A nanobody against a valyl-tRNA synthetase arm domain

The target was a Terrabacteria group protein containing a valyl-tRNA synthetase tRNA-binding arm domain.

Target sequence: MLFMDRAELERELDRLKEELEDIKLERYFMLEKTSIHVPGHLRNKYDKEIGKIENRIEKVETELSLLL

Starting nanobody, numbered sequentially along its chain: QVQLVESGGGSVQAGGSLRLSCAASGNTYRIRIVGWFRQGPGKEREGVASIIKLDGFTYYTDSVKGRFTISQDNAKNTIYLQMNSLKPEDTAMYFCAGARPMRTPEEFFRNVDYWGRGTQVTVSS

Predicted structure:
């Protein structure tokens, strides 16, 4: 288990939220808008990675709430 | 700050091979697509190849398809361009480039956020 102070947790949360925003946008364009054929398993890969990031955000938010 | 540093350029005879490397350092977490451009003598800079960091999806311009291969080692924050069957018209300054979220892989060639300084490749007959 990695112990982080409040400032470190806040920076990690900001980074994770930016990363989530970015990967959702990338997913949209790769699966819905590109004119290039992309492999069919790509949807599952994006959904899995988004889920990992969302879980990390939830954990960091919980840790921050415990430091009040 | 993002820094992209190319290496591996040089002179080679036609039919030969070279492998370019591009190491990324600094605040790279928002770079989602990376790739290579080149600029030949008297020509405009053109896209060569791109790769999506998450899934490894690759895209190539027609002139290099089948001869060049882009790849990545995300643990090292490094991408590569393996150039085989080199021709004199491949002579150019080759630039590593990166972008924050792009609309599509083909749009990468018009929407670059970060540039390397370039490495020269010279192919003689």
């Amino acid at each position: 288990m990695l112990f982080m102070d409040r400032a470190e947790l806040e920076r990690e949360l900001d980074r994770l939220k930016e990363e989530l925003e970015d990967i959702k946008l990338e997913r949209y364009f790769m699966l819905e808008k590109t004119s290039i054929h992309v492999p069919g398993h790509l949807r599952n890969k994006y959904d899995k990675e988004i889920g990992k990031i969302e879980n990390r955000i939830e954990k960091v938010e919980t840790e921050l709430s415990l430091l009040l | 700050q993002v820094q992209l540093v190319e290496s591996g350029g040089g002179s080679v005879q036609a039919g030969g091979s070279l492998r370019l490397s591009c190491a990324a350092s600094g605040n790279t977490y928002r770079i989602r697509i990376v790739g290579w451009f080149r600029q030949g003598p008297g020509k405009e800079r053109e896209g060569v190849a791109s790769i999506i960091k998450l899934d490894g999806f690759t895209y190539y311009t027609d002139s290099v398809k089948g001869r060049f291969t882009i790849s990545q080692d995300n643990a090292k924050n490094t991408i590569y361009l393996q150039m085989n069957s080199l021709k004199p018209e491949d002579t150019a300054m080759y630039f590593c480039a990166g972008a924050r979220p792009m609309r599509t892989p083909e749009e990468f060639f018009r929407n670059v956020d970060y540039w390397g300084r370039g490495t020269q490749v010279t192919v003689s007959s």

The nanobody sat against a largely helical surface. In CDR1, Tyr29 lay against target Arg15, Arg30 formed salt bridges with target Glu18 and Asp22, and Arg32 paired with target Glu26. CDR2 reached target Met30, Leu42, Lys45 and Tyr46, while CDR3 ran from target Asp22 to Ile36.

All structures and outcomes here were computed, and none was measured in an assay. Each candidate was built on the best design so far, the incumbent, and compared with it.

R30F+D55E gave a worse predicted binder. Arg30 had paired with target Glu18 and Asp22, and Asp55 in CDR2 had rested against target Leu42 and Lys45. Phenylalanine cannot form salt bridges, but the candidate could not be placed reliably, and neither replacement could be blamed alone.

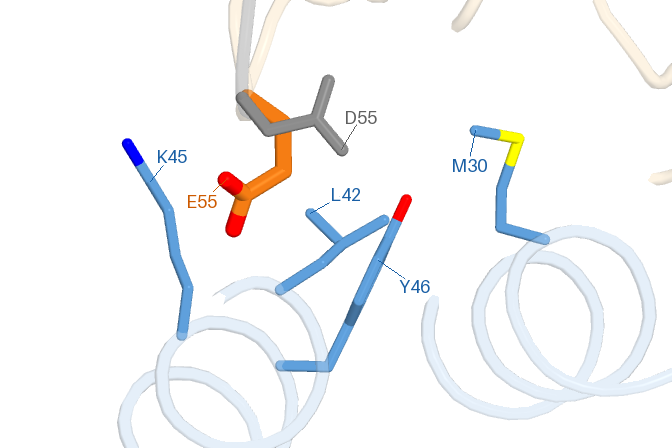
D55E laid onto the earlier pose near target Met30, Leu42, Lys45 and Tyr46, with the old side chain gray, the new one orange and target residues blue. Only one of the repeated predictions is pictured each time, with dashes for its possible hydrogen bonds; the discussion ignores those that don't recur across predictions.

The R30Q+P101R variant was predicted to bind worse and was dropped. It removed the charge from Arg30 and put a long side chain where Pro101, in CDR3, had met target Asp22 and Leu25. Its pose was uncertain, and either change might have been responsible.

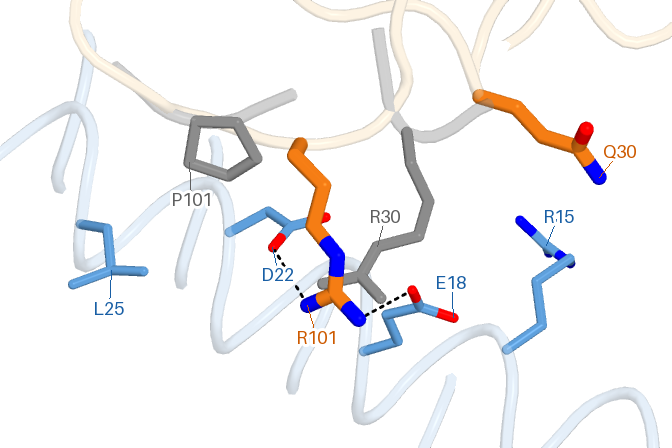
R30Q+P101R with target Arg15, Glu18, Asp22 and Leu25.

Adding E106N made little difference to predicted binding, and the incumbent stayed. Glu106 in CDR3 had hydrogen-bonded to target Thr34 and Ser35 and touched Ile36. Asparagine held no lasting contact, and binder Tyr59 also left target Ile36, suggesting that this edge contributed little.

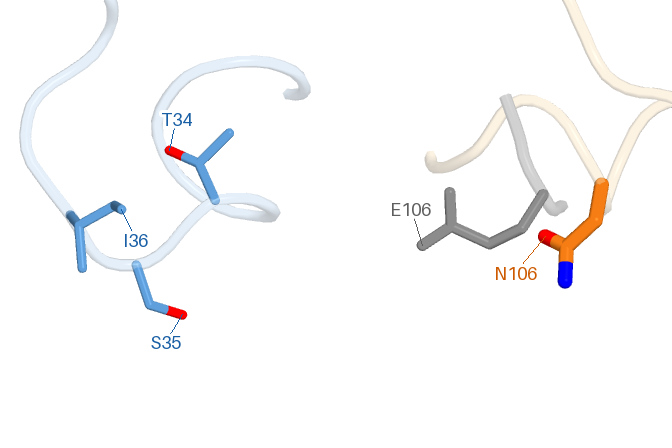
E106N with target Thr34, Ser35 and Ile36.

The computed effect of P101S was roughly neutral, and it was not adopted. A small side chain may be tolerable where proline had met target Asp22 and Leu25, although the candidate's uncertain placement left that in doubt.

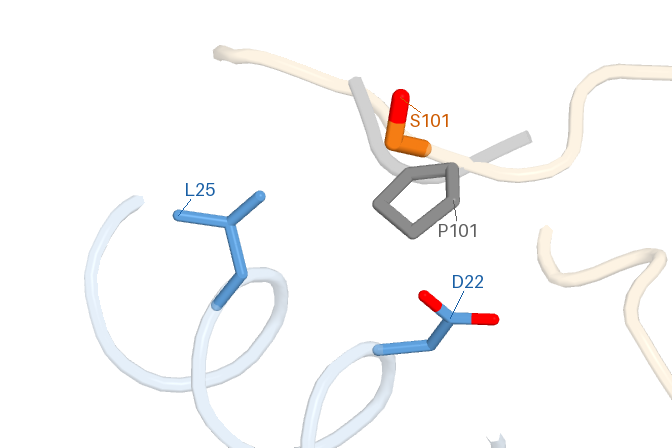
P101S with target Asp22 and Leu25.

L54E yielded a worse binder in the prediction. Leu54 in CDR2 had lain against target Tyr46 and Glu49. No dependable pose emerged, but glutamate plausibly traded nonpolar contact for repulsion from a neighboring acid.

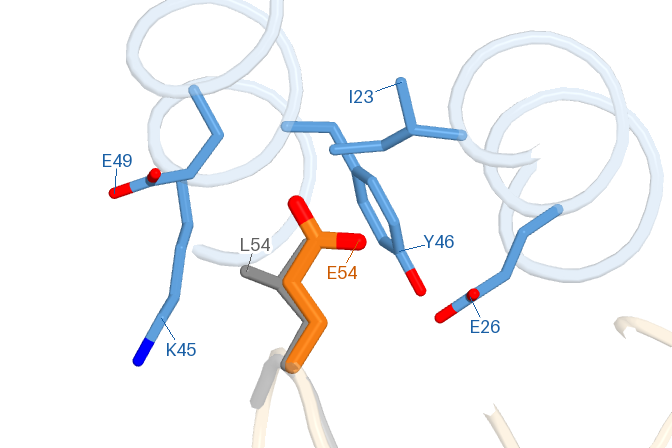
L54E laid onto the earlier pose near target Lys45, Tyr46 and Glu49.

The R30Y variant was set aside, with weaker binding predicted. Here Arg30 changed alone, so the cost could be assigned to it. Although the pose was unresolved, all the replacements tried here removed the positive charge, pointing to the salt bridges with target Glu18 and Asp22.

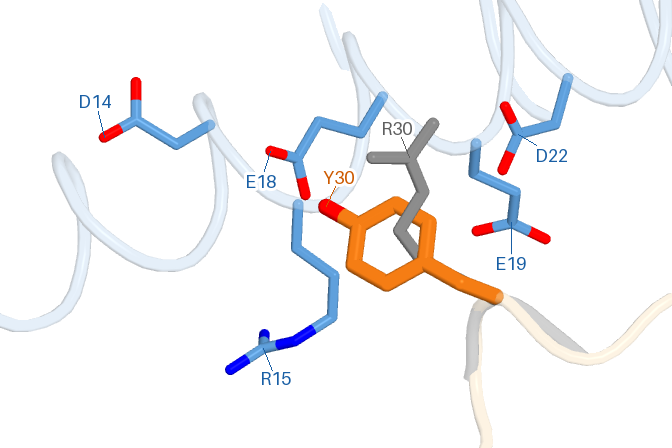
R30Y laid onto the earlier pose near target Glu18, Glu19 and Asp22.

Introducing R32E was expected to weaken binding. Arg32 had paired with target Glu26, and reversing its charge would set acid against acid. That explanation remained an inference, since the model found no convincing placement.

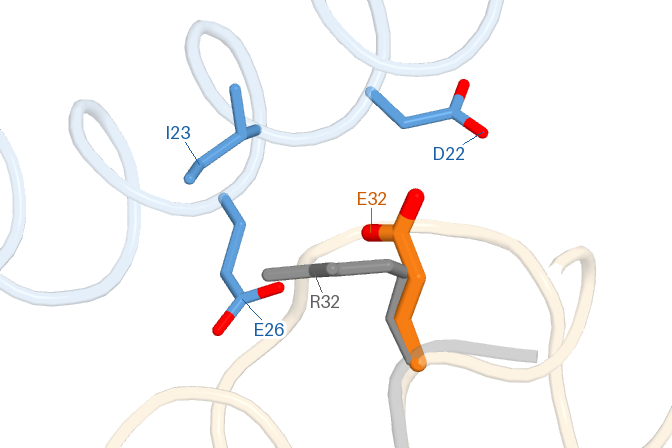
R32E laid onto the earlier pose near target Asp22, Ile23 and Glu26.

The predicted effect of N111R was positive, and the candidate became the incumbent. Neither side chain at this CDR3 position kept in contact with the target, so the benefit appeared indirect. Binder Arg100 gained a salt bridge with target Asp22, Tyr29 reached target Glu19 and Pro101 reached target Glu26, while CDR2 gave up some contacts. The loop may have settled differently, or extra positive charge may have suited the acidic surface.

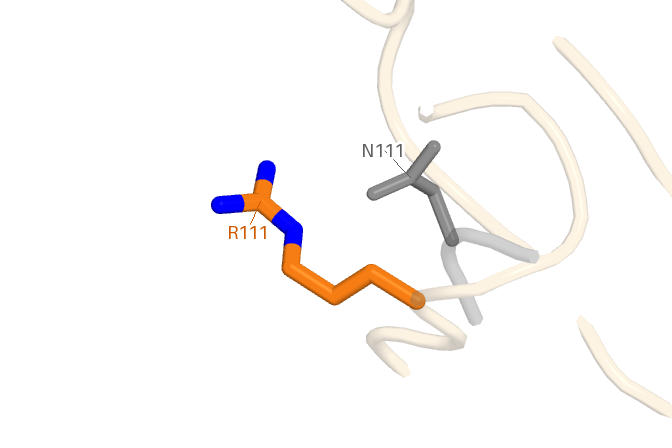
N111R, with no target residue close enough to be drawn.

L54F produced a better predicted binder and was carried forward. In the incumbent, leucine had touched target Lys45 and Tyr46. Phenylalanine kept both, extended to target Ile23 and Glu49, and made a backbone hydrogen bond to Lys45. Binder Ile52 and Phe57 also regained target Met30 and Ile36, respectively. The broader ring probably filled this partly nonpolar patch more completely.

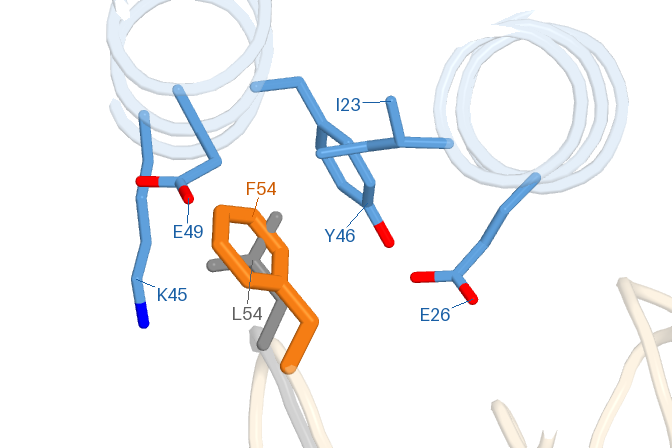
L54F with target Ile23, Lys45, Tyr46 and Glu49.

The R32I variant was discarded, its predicted binding far worse. By now Arg32 lay along target Asp22 and Ile23 as well as pairing with Glu26. Isoleucine offered neither the reach nor the charge, which may explain why no reliable pose was found.

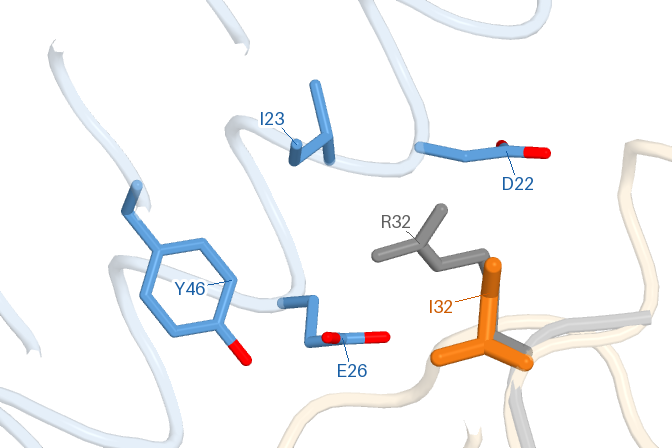
R32I laid onto the earlier pose near target Asp22, Ile23 and Glu26.

Adding R32Y was predicted to make binding far weaker. The nanobody adopted a different pose, with tyrosine against target Thr34 instead of Asp22, Ile23 and Glu26. A large polar side chain apparently could not stand in for the salt bridge.

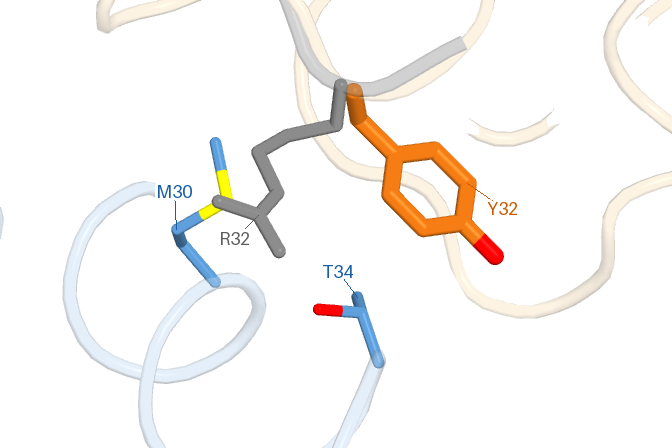
R32Y with target Met30 and Thr34, the old binder laid onto the new pose.

The modelled effect of Y29N was about neutral, leaving the incumbent in place. Tyr29 had rested on target Arg15 and Glu19 and hydrogen-bonded to Glu18, whereas asparagine only grazed Glu18. Binder Phe54 lost its backbone hydrogen bond, but new contacts from binder Asp55, Phe57 and Tyr59 may have compensated.

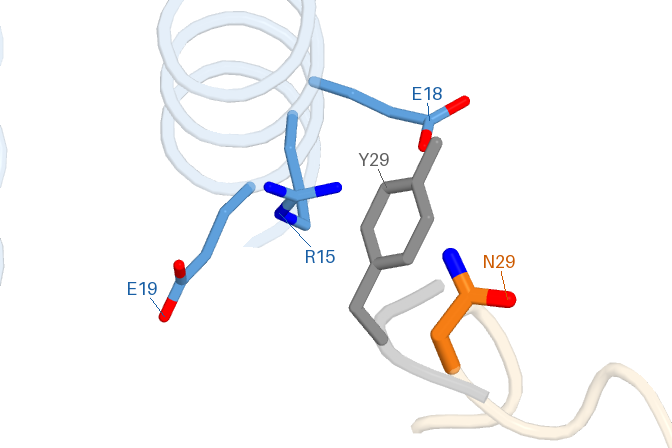
Y29N with target Arg15, Glu18 and Glu19.

R32F gave a far worse predicted binder. Phenylalanine could not reproduce the ion pair with target Glu26, and the pose was unsettled. Acidic, aliphatic and aromatic replacements had now all lost ground here, implying a need for arginine's charge and reach.

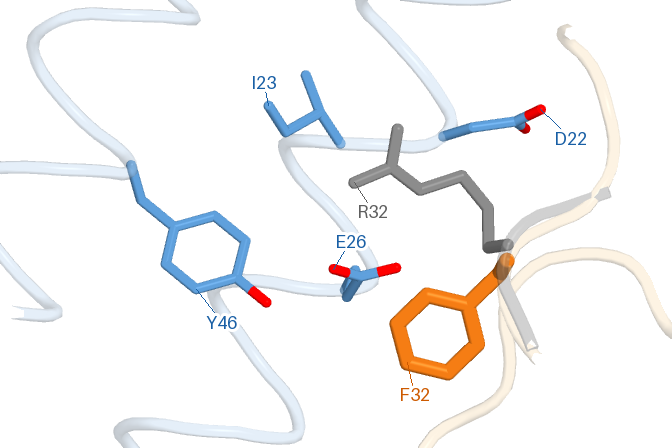
R32F laid onto the earlier pose near target Asp22, Ile23 and Glu26.

The Y29M variant was predicted to bind far worse and was dropped. Methionine lacked the hydroxyl that could bond to target Glu18, and no trustworthy pose resulted. Yet asparagine had given up that bond at little cost, so the contacts did not explain the difference. These charged surroundings may simply prefer a polar residue.

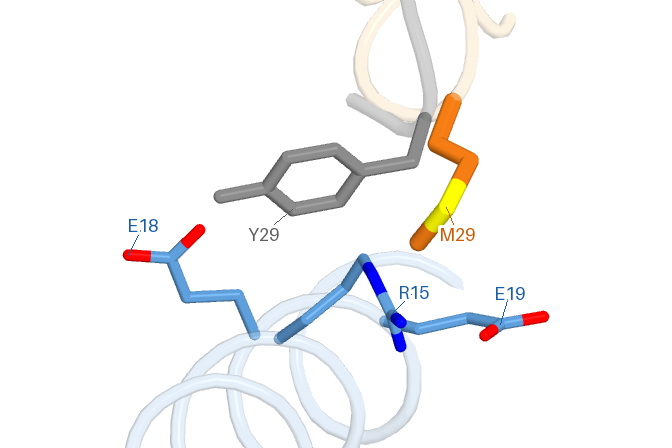
Y29M with target Arg15, Glu18 and Glu19.

Introducing P101R alone was expected to weaken binding greatly. Proline had fitted against target Asp22 and Leu25, and the candidate could not be positioned with confidence. Since serine had seemed tolerable earlier, arginine's bulk or charge was a likelier cause than loss of the ring, despite the nearby acids.

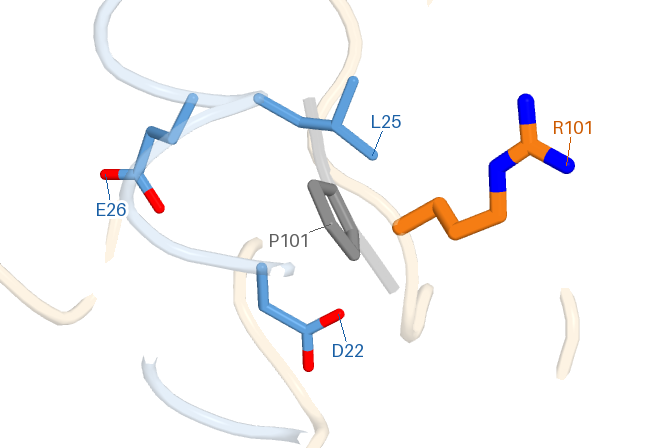
P101R with target Asp22, Leu25 and Glu26.

The computed effect of F54E was strongly negative. It removed the ring that had spanned target Ile23, Lys45, Tyr46 and Glu49, leaving the pose uncertain. As with L54E, a carboxylate seemed poorly suited to this patch, even with a lysine close by.

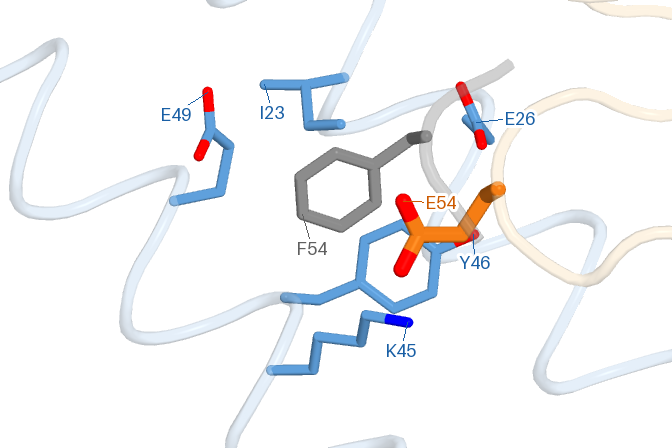
F54E with target Ile23, Lys45, Tyr46 and Glu49.

P105N+V112P made a better predicted binder, and both were retained. Pro105 had only brushed target Ile36, Val112 had no lasting contact, and neither new residue engaged the target steadily. Elsewhere, binder Pro101 reached target Phe29 and Arg103 formed a salt bridge with target Glu32, while Ile52 left target Met30. Relocating a proline may have reshaped CDR3, but neither replacement was tested alone.

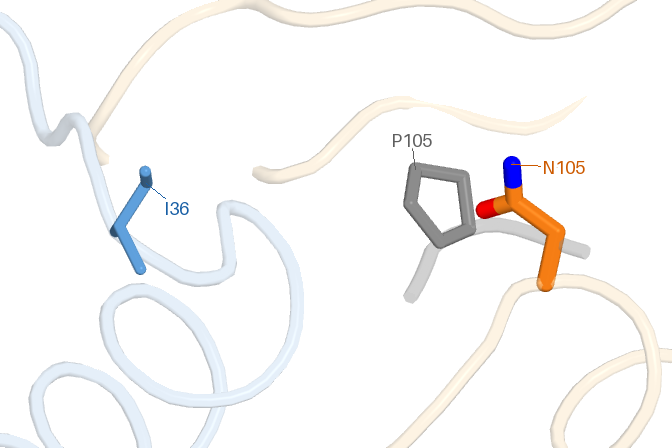
P105N, from the P105N+V112P candidate, with target Ile36.

The D55V variant was kept, with tighter binding predicted. Asp55 had hydrogen-bonded to target Tyr46 but sat close to the like charge of target Glu26. Valine instead nestled against target Leu42 and Tyr46, and binder Phe57 gained target Met30. Relief of repulsion and added nonpolar contact probably outweighed the lost hydrogen bonds, including that from the Phe54 backbone.

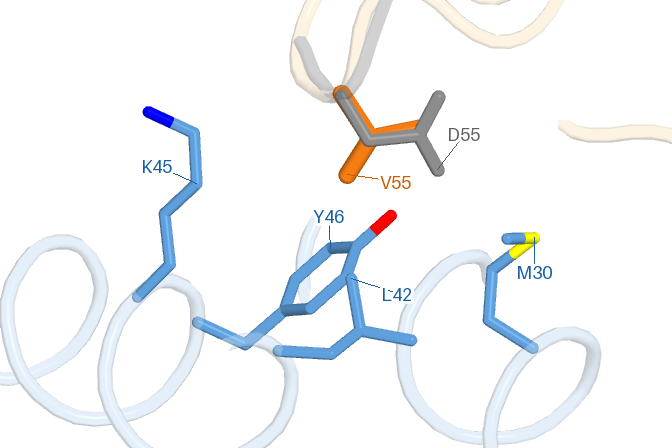
D55V with target Met30, Leu42, Lys45 and Tyr46.

Adding M102L was predicted to weaken binding, so the incumbent stood. Methionine and leucine alike only skimmed target Phe29 from this CDR3 position, and the contacts offered no explanation.

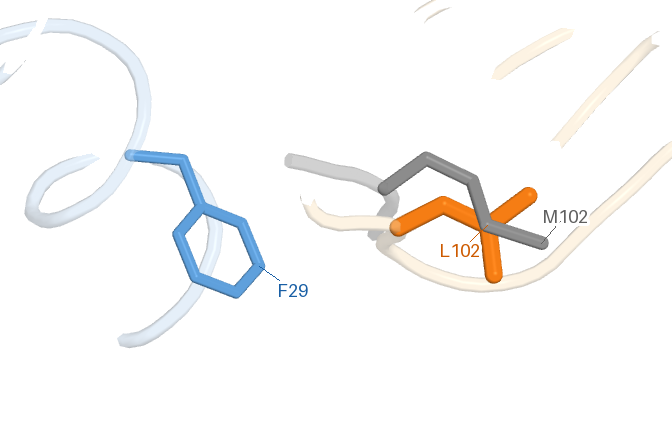
M102L with target Phe29.

The best design overall carried L54F+D55V+P105N+N111R+V112P. It was predicted to bind far better than the starting nanobody, with a confidently modelled interface.

Final sequence: QVQLVESGGGSVQAGGSLRLSCAASGNTYRIRIVGWFRQGPGKEREGVASIIKFVGFTYYTDSVKGRFTISQDNAKNTIYLQMNSLKPEDTAMYFCAGARPMRTNEEFFRRPDYWGRGTQVTVSS

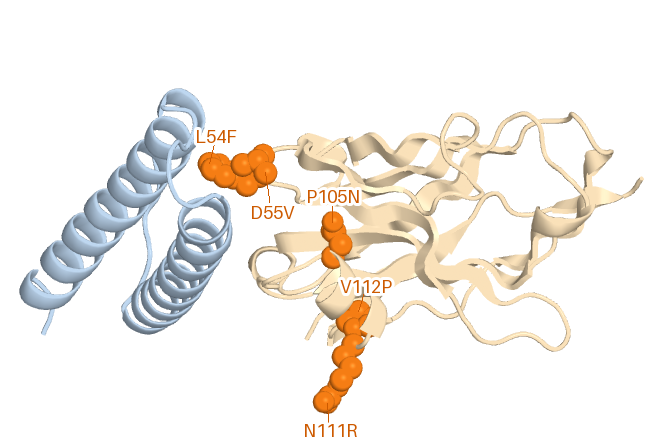
The final complex, with the target pale blue, the binder pale orange and side chains that differ from the start as orange spheres.

Against this target, the predictions favored positive charge along the acidic helix and nonpolar side chains beside it. Binder Arg30 and Arg32 anchored the interface at target Glu18, Asp22 and Glu26, supported by Arg100. In CDR2, they favored an aromatic ring at position 54 against target Ile23, Lys45, Tyr46 and Glu49, and a small hydrophobic residue at 55 against target Leu42 and Tyr46, with binder Ile52 and Phe57 covering target Met30. Binder position 29 accepted polar tyrosine or asparagine, and 101 suited a compact residue. Arg111 and the combination of Asn105 with Pro112 appeared to help CDR3 indirectly. The predictions disfavored replacing either CDR1 arginine, acids at 54 or 55, methionine at 29, arginine at 101 and leucine at 102.